The target is a lumazine-binding family protein from Xanthomonadaceae. Its site spans several strands and the neighbouring helices and loops, with a mix of aromatic, polar and charged side chains.

Target sequence: MDQAMKKMMRAFETGDANLAFEVLRKDGAVLGYSTSRGQVVTQTTEEWAKGFQGKPADDEAQRKRSYEIVDVTEHAAVVKLTLDYPAWKGLDYLALSKIDGKWMIVSKSWSGQRKP

Starting sequence of the 86-residue minibinder: QSIIARMRASSSAELDVRAGRIRLTLYVIPEHMDGDYEIEAPPSLRPRAEALANRLLDAYPANDEARFRRILSEAGADARFRRPER

Co-folded model of the target and the binder:
């Protein structure tokens, strides 16, 4: 499990979608609530990962990420990921399944807010 | 450079869109092909402001720069990136 999360963190740091897909199921679900739209917005993990730009973000040096394994069983886990960026505070709950001996992220439920 | 690409490049990127008495601040949800907005407009114009914001943000996940710019033009809107304050 630690390997999967380290790889996901490196994908965030580098903007490398290919690295992200080593631990993301492409057919997974990413859902978050938009306060401005008043509703949940939905993407596949593949659609979500297309936002990675192939390079670090301009403010990568100021981005802080941490995660906590909330619970883990033999085949299922939940991780809480906290994103503390210059202009954004985010909270992601990642669901993982062990698939063919590998921990894979199968969904993300997120919330966050803009920092003025 | 593409407006959409500039919005994606930084978590601090904010696009200030002004159409008459409507002011929108569009921003990205970092590392997503998605965005959100804040509105400053008279109450009577708020529905129009919401429609404009939603049309612009529908073009953002589609990565459709031509559509994004067309929506701005049709609304008579001026769009400028905001300097980061931090």
């Amino acid at each position: 499990m630690d390997q999967a999360m380290k790889k996901m963190m490196r994908a965030f740091e580098t903007g490398d979608a290919n690295l992200a897909f080593e631990v993301l199921r492409k057919d997974g679900a990413v859902l978050g609530y938009s306060t401005s739209r008043g509703q949940v917005v939905t993407q596949t993990t593949e659609e979500w990962a297309k936002g990675f730009q192939g390079k670090p973000a301009d403010d990568e040096a100021q981005r802080k990420r941490s995660y906590e394994i909330v619970d883990v069983t033999e085949h299922a886990a939940v991780v809480k990921l906290t994103l503390d960026y210059p202009a954004w505070k985010g909270l992601d709950y990642l669901a993982l399944s062990k698939i063919d001996g590998k921990w894979m992220i199968v969904s993300k439920s997120w919330s966050g807010q803009r920092k003025p | 450079q593409s407006i959409i690409a500039r919005m994606r490049a930084s978590s601090s990127a904010e696009l200030d869109v002004r159409a008459g008495r409507i002011r929108l601040t569009l921003y990205v949800i970092p590392e997503h092909m998605d965005g959100d907005y804040e509105i400053e407009a008279p109450p009577s114009l708020r529905p129009r402001a919401e429609a404009l914001a939603n049309r612009l943000l529908d073009a953002y996940p589609a990565n459709d720069e031509a559509r994004f710019r067309r929506i701005l033009s049709e609304a008579g809107a001026d769009a400028r990136f905001r300097r980061p304050e931090r």

Every structure and effect described here comes from computed predictions, not from measurement. Each variant is compared with the parent sequence, meaning the best design up to that point.

What does S10N do in a binder loop?

Result: It is predicted to be damaging. Asparagine is a larger polar residue than serine, but neither design has a reliable placement on the target, so contacts cannot explain the loss.

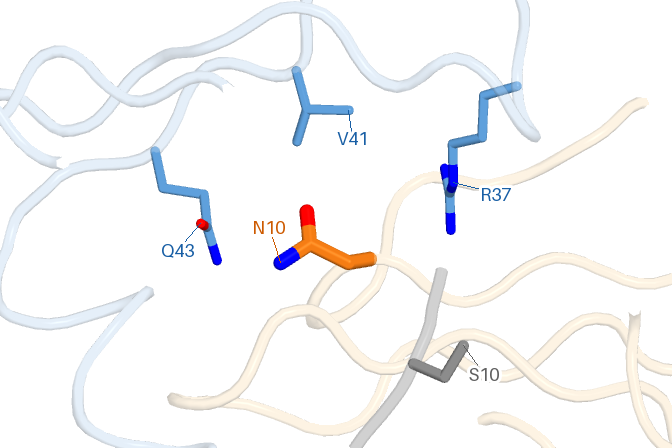
S10N near target Arg37, Val41 and Gln43, with the old binder laid onto the new pose, the old side chain gray, the new one orange and target residues blue. Only one of the repeated predictions is pictured each time, with dashes for its possible hydrogen bonds; the description keeps to bonds found in a majority of the models.

How does T25W, in the binder's second strand, fare?

Result: It underperforms in silico. A bulky ring replaces a small, strand-favoring side chain, but the binding mode is uncertain before and after, leaving the cause open.

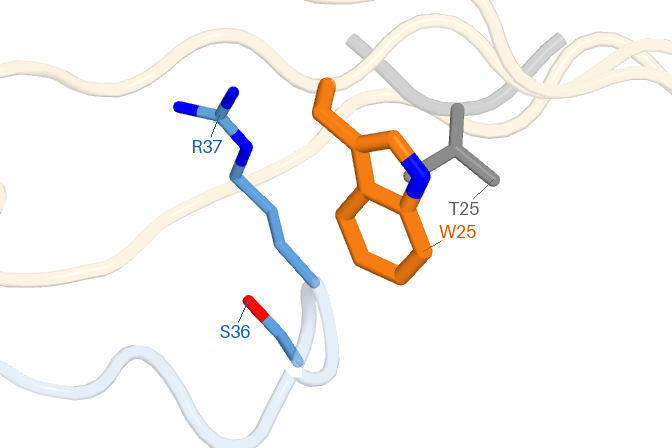
T25W near target Ser36 and Arg37, with the old binder overlaid on the new pose.

What follows from N54Q in the binder's second helix?

Result: Predicted affinity is about the same, and the parent sequence is kept. The amide extends one carbon farther, and the binder still lacks a dependable pose.

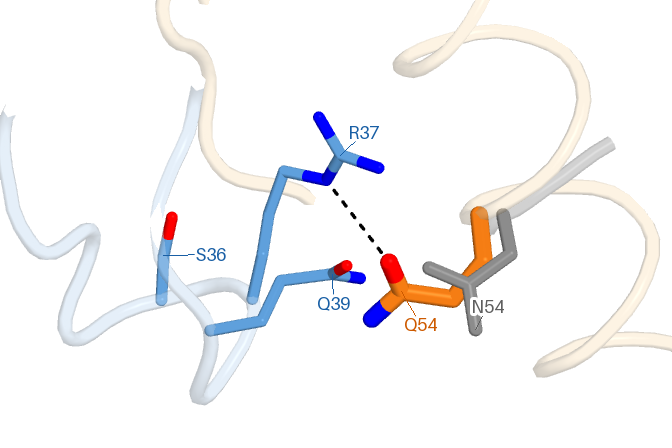
N54Q with target Ser36, Arg37 and Gln39.

What is the effect of E14V in a binder loop?

Result: It is predicted to be tolerated, but is not adopted. Valine removes a negative charge and only grazes target Arg114; the parent offers no reliable contacts for comparison.

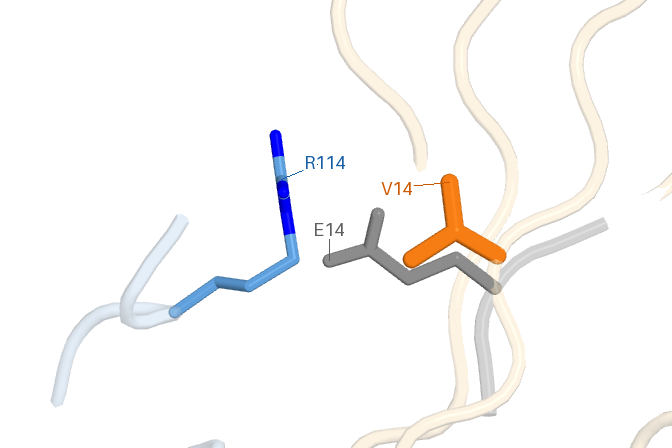
E14V beside target Arg114.

What does M33N do in the binder's third strand?

Result: It is predicted to stabilize the complex, and this variant becomes the parent sequence. The previously uncertain binder now has a defined pose. The Asn33 side chain hydrogen-bonds to the backbone of target Glu47, while its own backbone bonds to target Gln43 and to the backbone of Trp48. It also rests against target Trp48 and Lys50. A short amide plausibly suits this exposed backbone because it can donate a hydrogen bond, which methionine's side chain cannot.

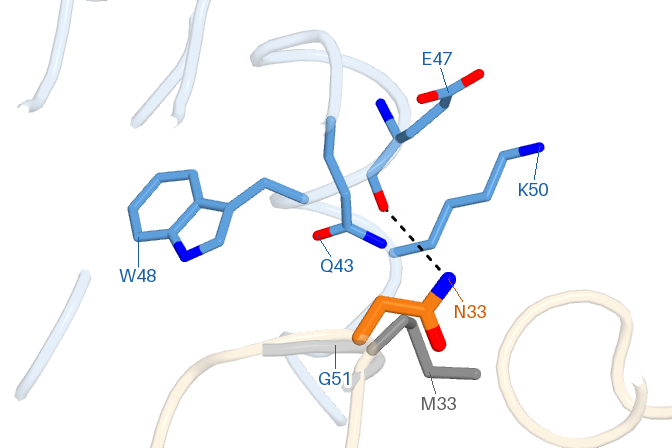
M33N among target Gln43, Glu47, Trp48, Lys50 and Gly51.

How does the loop substitution E31F affect the binder?

Result: Predicted affinity is far lower. In the parent, binder Glu31 forms salt bridges with target Arg63 and Arg65, hydrogen-bonds to Tyr85, lies against Phe12 and Tyr85, and bonds through its backbone to Trp48. With phenylalanine, no reliable pose remains. Despite its aromatic walls, this pocket seems to need a partner for its charged and polar groups.

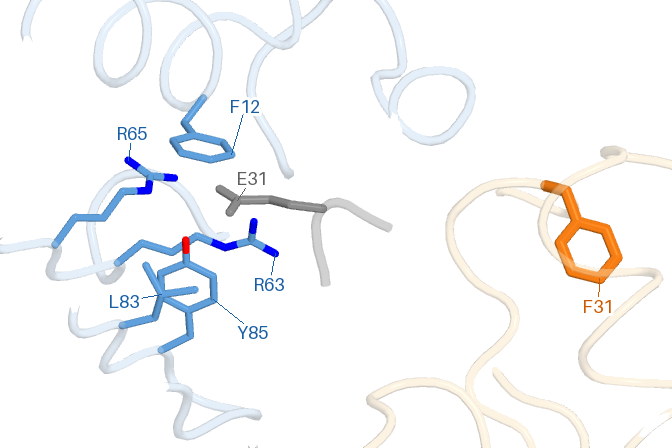
E31F laid onto the earlier pose, with target Phe12, Arg63, Arg65, Leu83 and Tyr85.

What happens with P30I in the same binder loop?

Result: The variant is predicted to bind more weakly. Binder Pro30 nestles against target Tyr85 and Trp88, whereas isoleucine only brushes Arg63. The binder shifts, gaining some contacts elsewhere but losing others, including that of its Ile29 with target Trp110. Proline's ring may both fit the aromatic surface and hold the loop in shape.

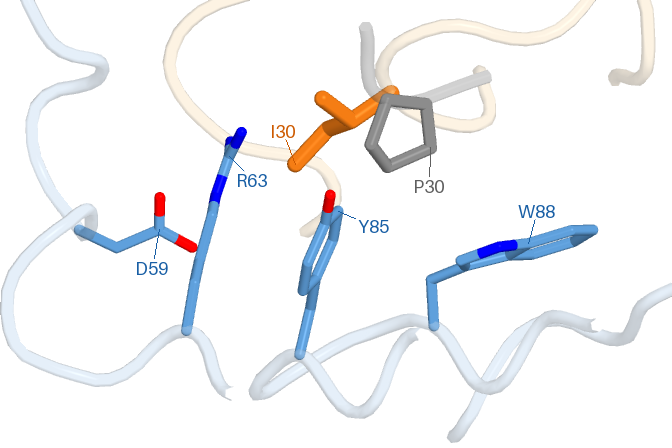
P30I with target Asp59, Arg63, Tyr85 and Trp88.

What does the binder loop substitution E14A change?

Result: Predicted affinity hardly moves, and the parent stays. Binder Glu14 gives up a salt bridge with target Arg114, which alanine scarcely reaches. Together with the neutral valine variant, this suggests that the position contributes little.

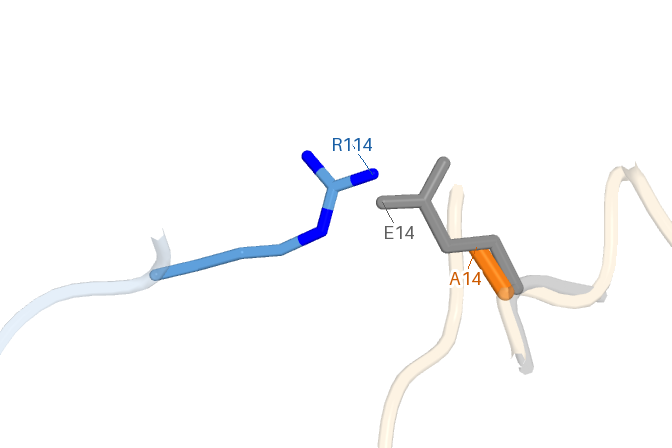
E14A beside target Arg114.

How do S10D in the binder loop and N33M in its third strand fare together?

Result: The pair is predicted to be severely damaging. Binder Ser10 only skims target Asp58, whereas Asn33 makes several hydrogen bonds, and the variant has no dependable pose. The return to methionine is the likelier cause, given the effect of M33N alone, though an aspartate near target Asp58 could also hurt.

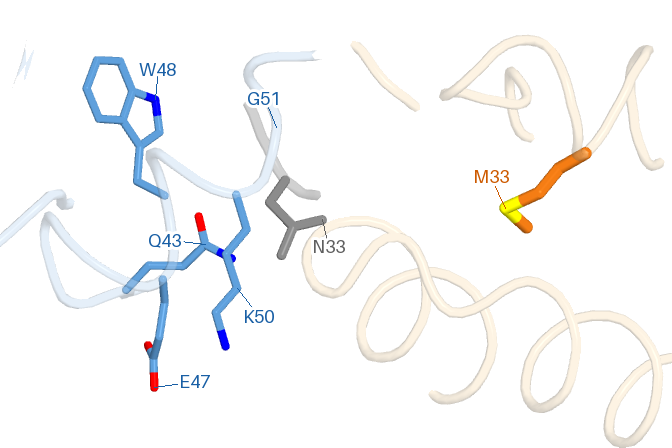
N33M laid onto the earlier pose, with target Gln43, Glu47, Trp48, Lys50 and Gly51.

What is the effect of S11K in a binder loop?

Result: It is predicted to destabilize the complex. Binder Ser11 hydrogen-bonds to target Asp58, Asp59 and Arg63, while lysine merely leans on the two aspartates. A positive charge looks complementary here, but a small hydroxyl apparently fits the geometry better.

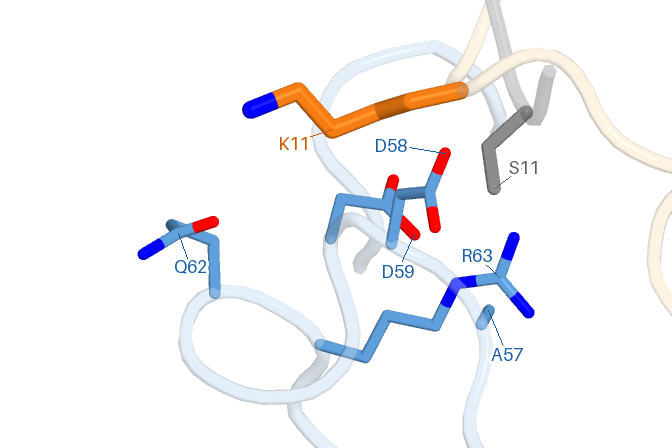
S11K with target Ala57, Asp58, Asp59, Gln62 and Arg63.

What comes of pairing R8K in the binder's first helix with Y27F in its second strand?

Result: The combination underperforms in silico. Binder Arg8 has only glancing contact with target Lys50 and Gln53, whereas lysine bonds to the Lys50 backbone and sits against Gln53. Either ring at binder position 27 lies against target Arg114. These contacts do not explain the decline, and neither substitution can be singled out.

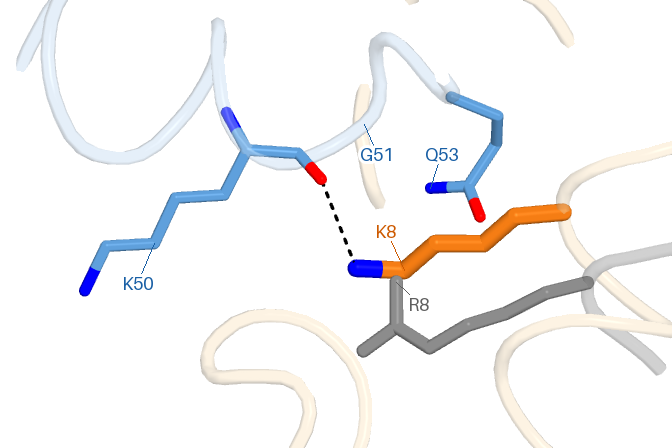
R8K with target Lys50, Gly51 and Gln53.

How does D36Q, in the binder's third strand, perform?

Result: It is predicted to be tolerated, leaving the parent in place. Binder Asp36 hydrogen-bonds to target Ser34 and Ser36 and forms a salt bridge with Arg37; glutamine simply rests on Ser36. The binder's own Asp58 now pairs with target Arg37, which may compensate.

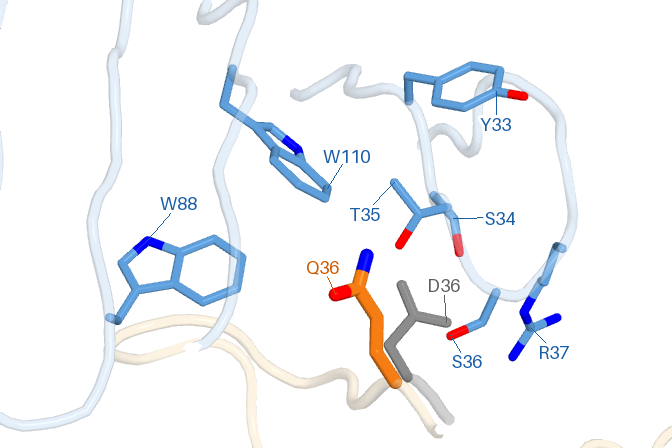
D36Q with target residues including Ser34, Ser36, Arg37 and Trp110.

What does I29T do in the binder's second strand?

Result: The variant is predicted to bind much more weakly. Binder Ile29 lies against target Trp88 and Trp110, and with threonine the binder can no longer be placed reliably. Threonine keeps the branched shape but is smaller and polar; the contacts do not reveal why that costs so much.

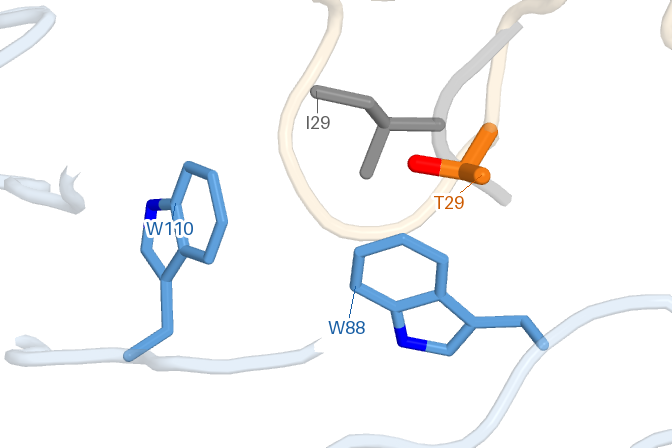
I29T beside target Trp88 and Trp110.

What follows from E38Q in the binder's third strand?

Result: Predicted affinity is essentially unchanged, so the parent is retained. The salt bridge from binder Glu38 to target Arg114 disappears, and glutamine finds no lasting partner. New contacts with that arginine from binder Ser12 and Glu14 may offset the loss.

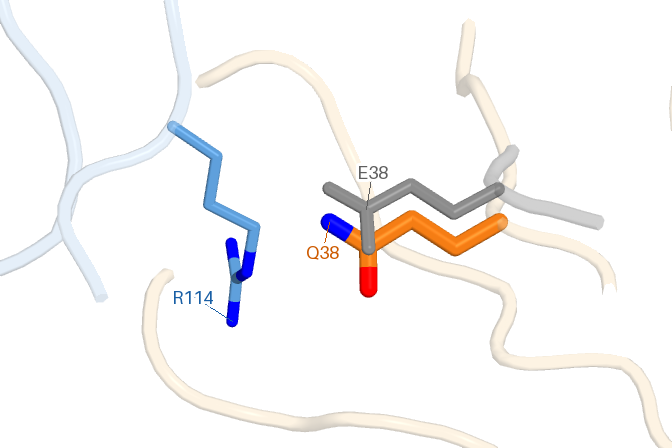
E38Q beside target Arg114.

How does I29D, in the binder's second strand, fare?

Result: It is predicted to be advantageous and is carried into the parent sequence. Asp29 keeps isoleucine's contact with target Trp88 but leaves Trp110, and the pose shifts. Binder Arg8 gains contacts with target Gly51, Gln53 and Arg63, and binder Glu31 now pairs with target Lys108. Bonds from binder Ser11 to target Asp58 and from binder Glu14 to target Arg114 are lost. Since threonine is also polar yet fares badly, the gain probably reflects this rearrangement more than polarity itself.

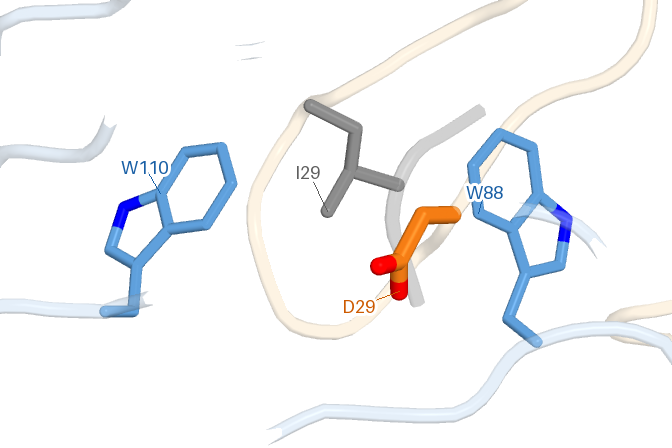
I29D beside target Trp88 and Trp110.

What happens when E31H in the binder loop accompanies N33M in the third strand?

Result: Together they are predicted to destabilize the complex greatly. In the parent, binder Glu31 has its salt bridge to target Lys108 and a hydrogen bond to Tyr85, while binder Asn33 bonds to target Gln43. The variant has no trustworthy pose. Earlier variants suggest that both positions matter, but their shares cannot be separated here.

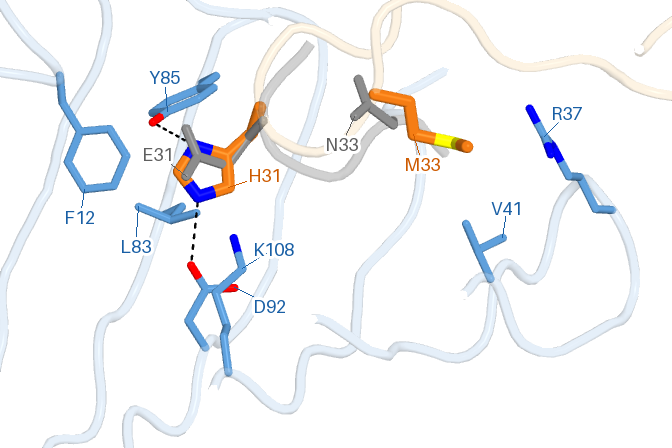
E31H and N33M with target residues including Phe12, Leu83, Tyr85, Asp92 and Lys108.

What do P61R and A62Y do together in the binder's second helix?

Result: The variant outperforms the parent in silico and replaces it. Binder Pro61 only brushes target Gln43 and Glu47, and binder Ala62 hardly reaches target Lys50. Now Arg61 lies along target Val41 and Gln43, with a backbone hydrogen bond to Gln43, while Tyr62 covers target Gln43 and Glu47. Binder Pro30 and His32 also gain packing against target Tyr85 and Asp92, respectively, though some other contacts lapse. The larger side chains may fill out the interface enough to outweigh placing Arg61 near the like-charged target Arg37. Neither substitution can be credited alone.

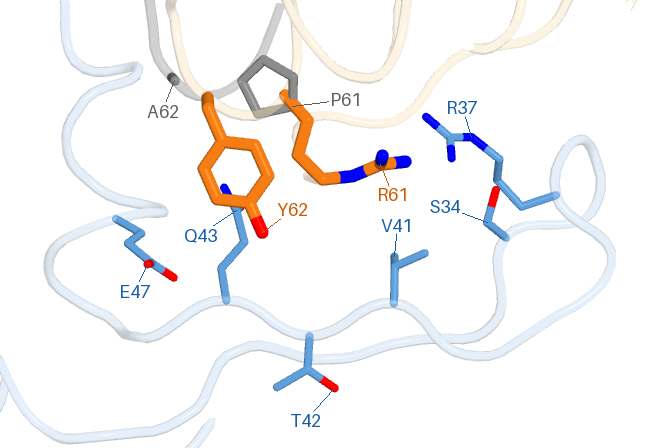
P61R and A62Y with target residues including Arg37, Val41, Gln43 and Glu47.

The best design overall carries I29D, M33N, P61R and A62Y. It has a confidently modelled interface and is predicted to bind far more tightly than the start.

Final sequence: QSIIARMRASSSAELDVRAGRIRLTLYVDPEHNDGDYEIEAPPSLRPRAEALANRLLDAYRYNDEARFRRILSEAGADARFRRPER

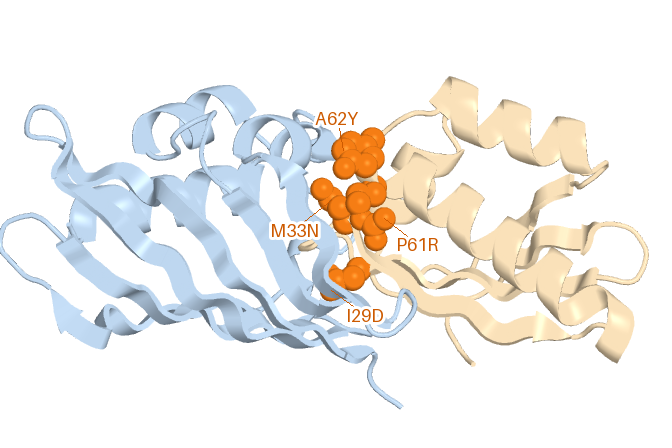
The final complex, with the target pale blue, the binder pale orange and side chains that differ from the start as orange spheres.

Against this target, the predictions favor an interface built around binder positions 29 to 33. They favor proline at 30 against target Tyr85, glutamate at 31 to reach a basic partner beside target Phe12, Leu83 and Tyr85, and asparagine at 33 to hydrogen-bond around target Gln43 and Trp48. At 29, beside target Trp88, aspartate is preferred to isoleucine, and both to threonine. Around this core, the predictions favor a small hydroxyl at binder position 11, facing the target's acidic loop, and arginine with tyrosine at 61 and 62, over target Val41, Gln43 and Glu47.

The acids at binder positions 14, 36 and 38 appear individually dispensable in the designs tested, so a modelled salt bridge need not be an important one. The changes to avoid, by these predictions, are lysine at 11, isoleucine at 30 and especially threonine at 29, an aromatic ring at 31 or a return to methionine at 33.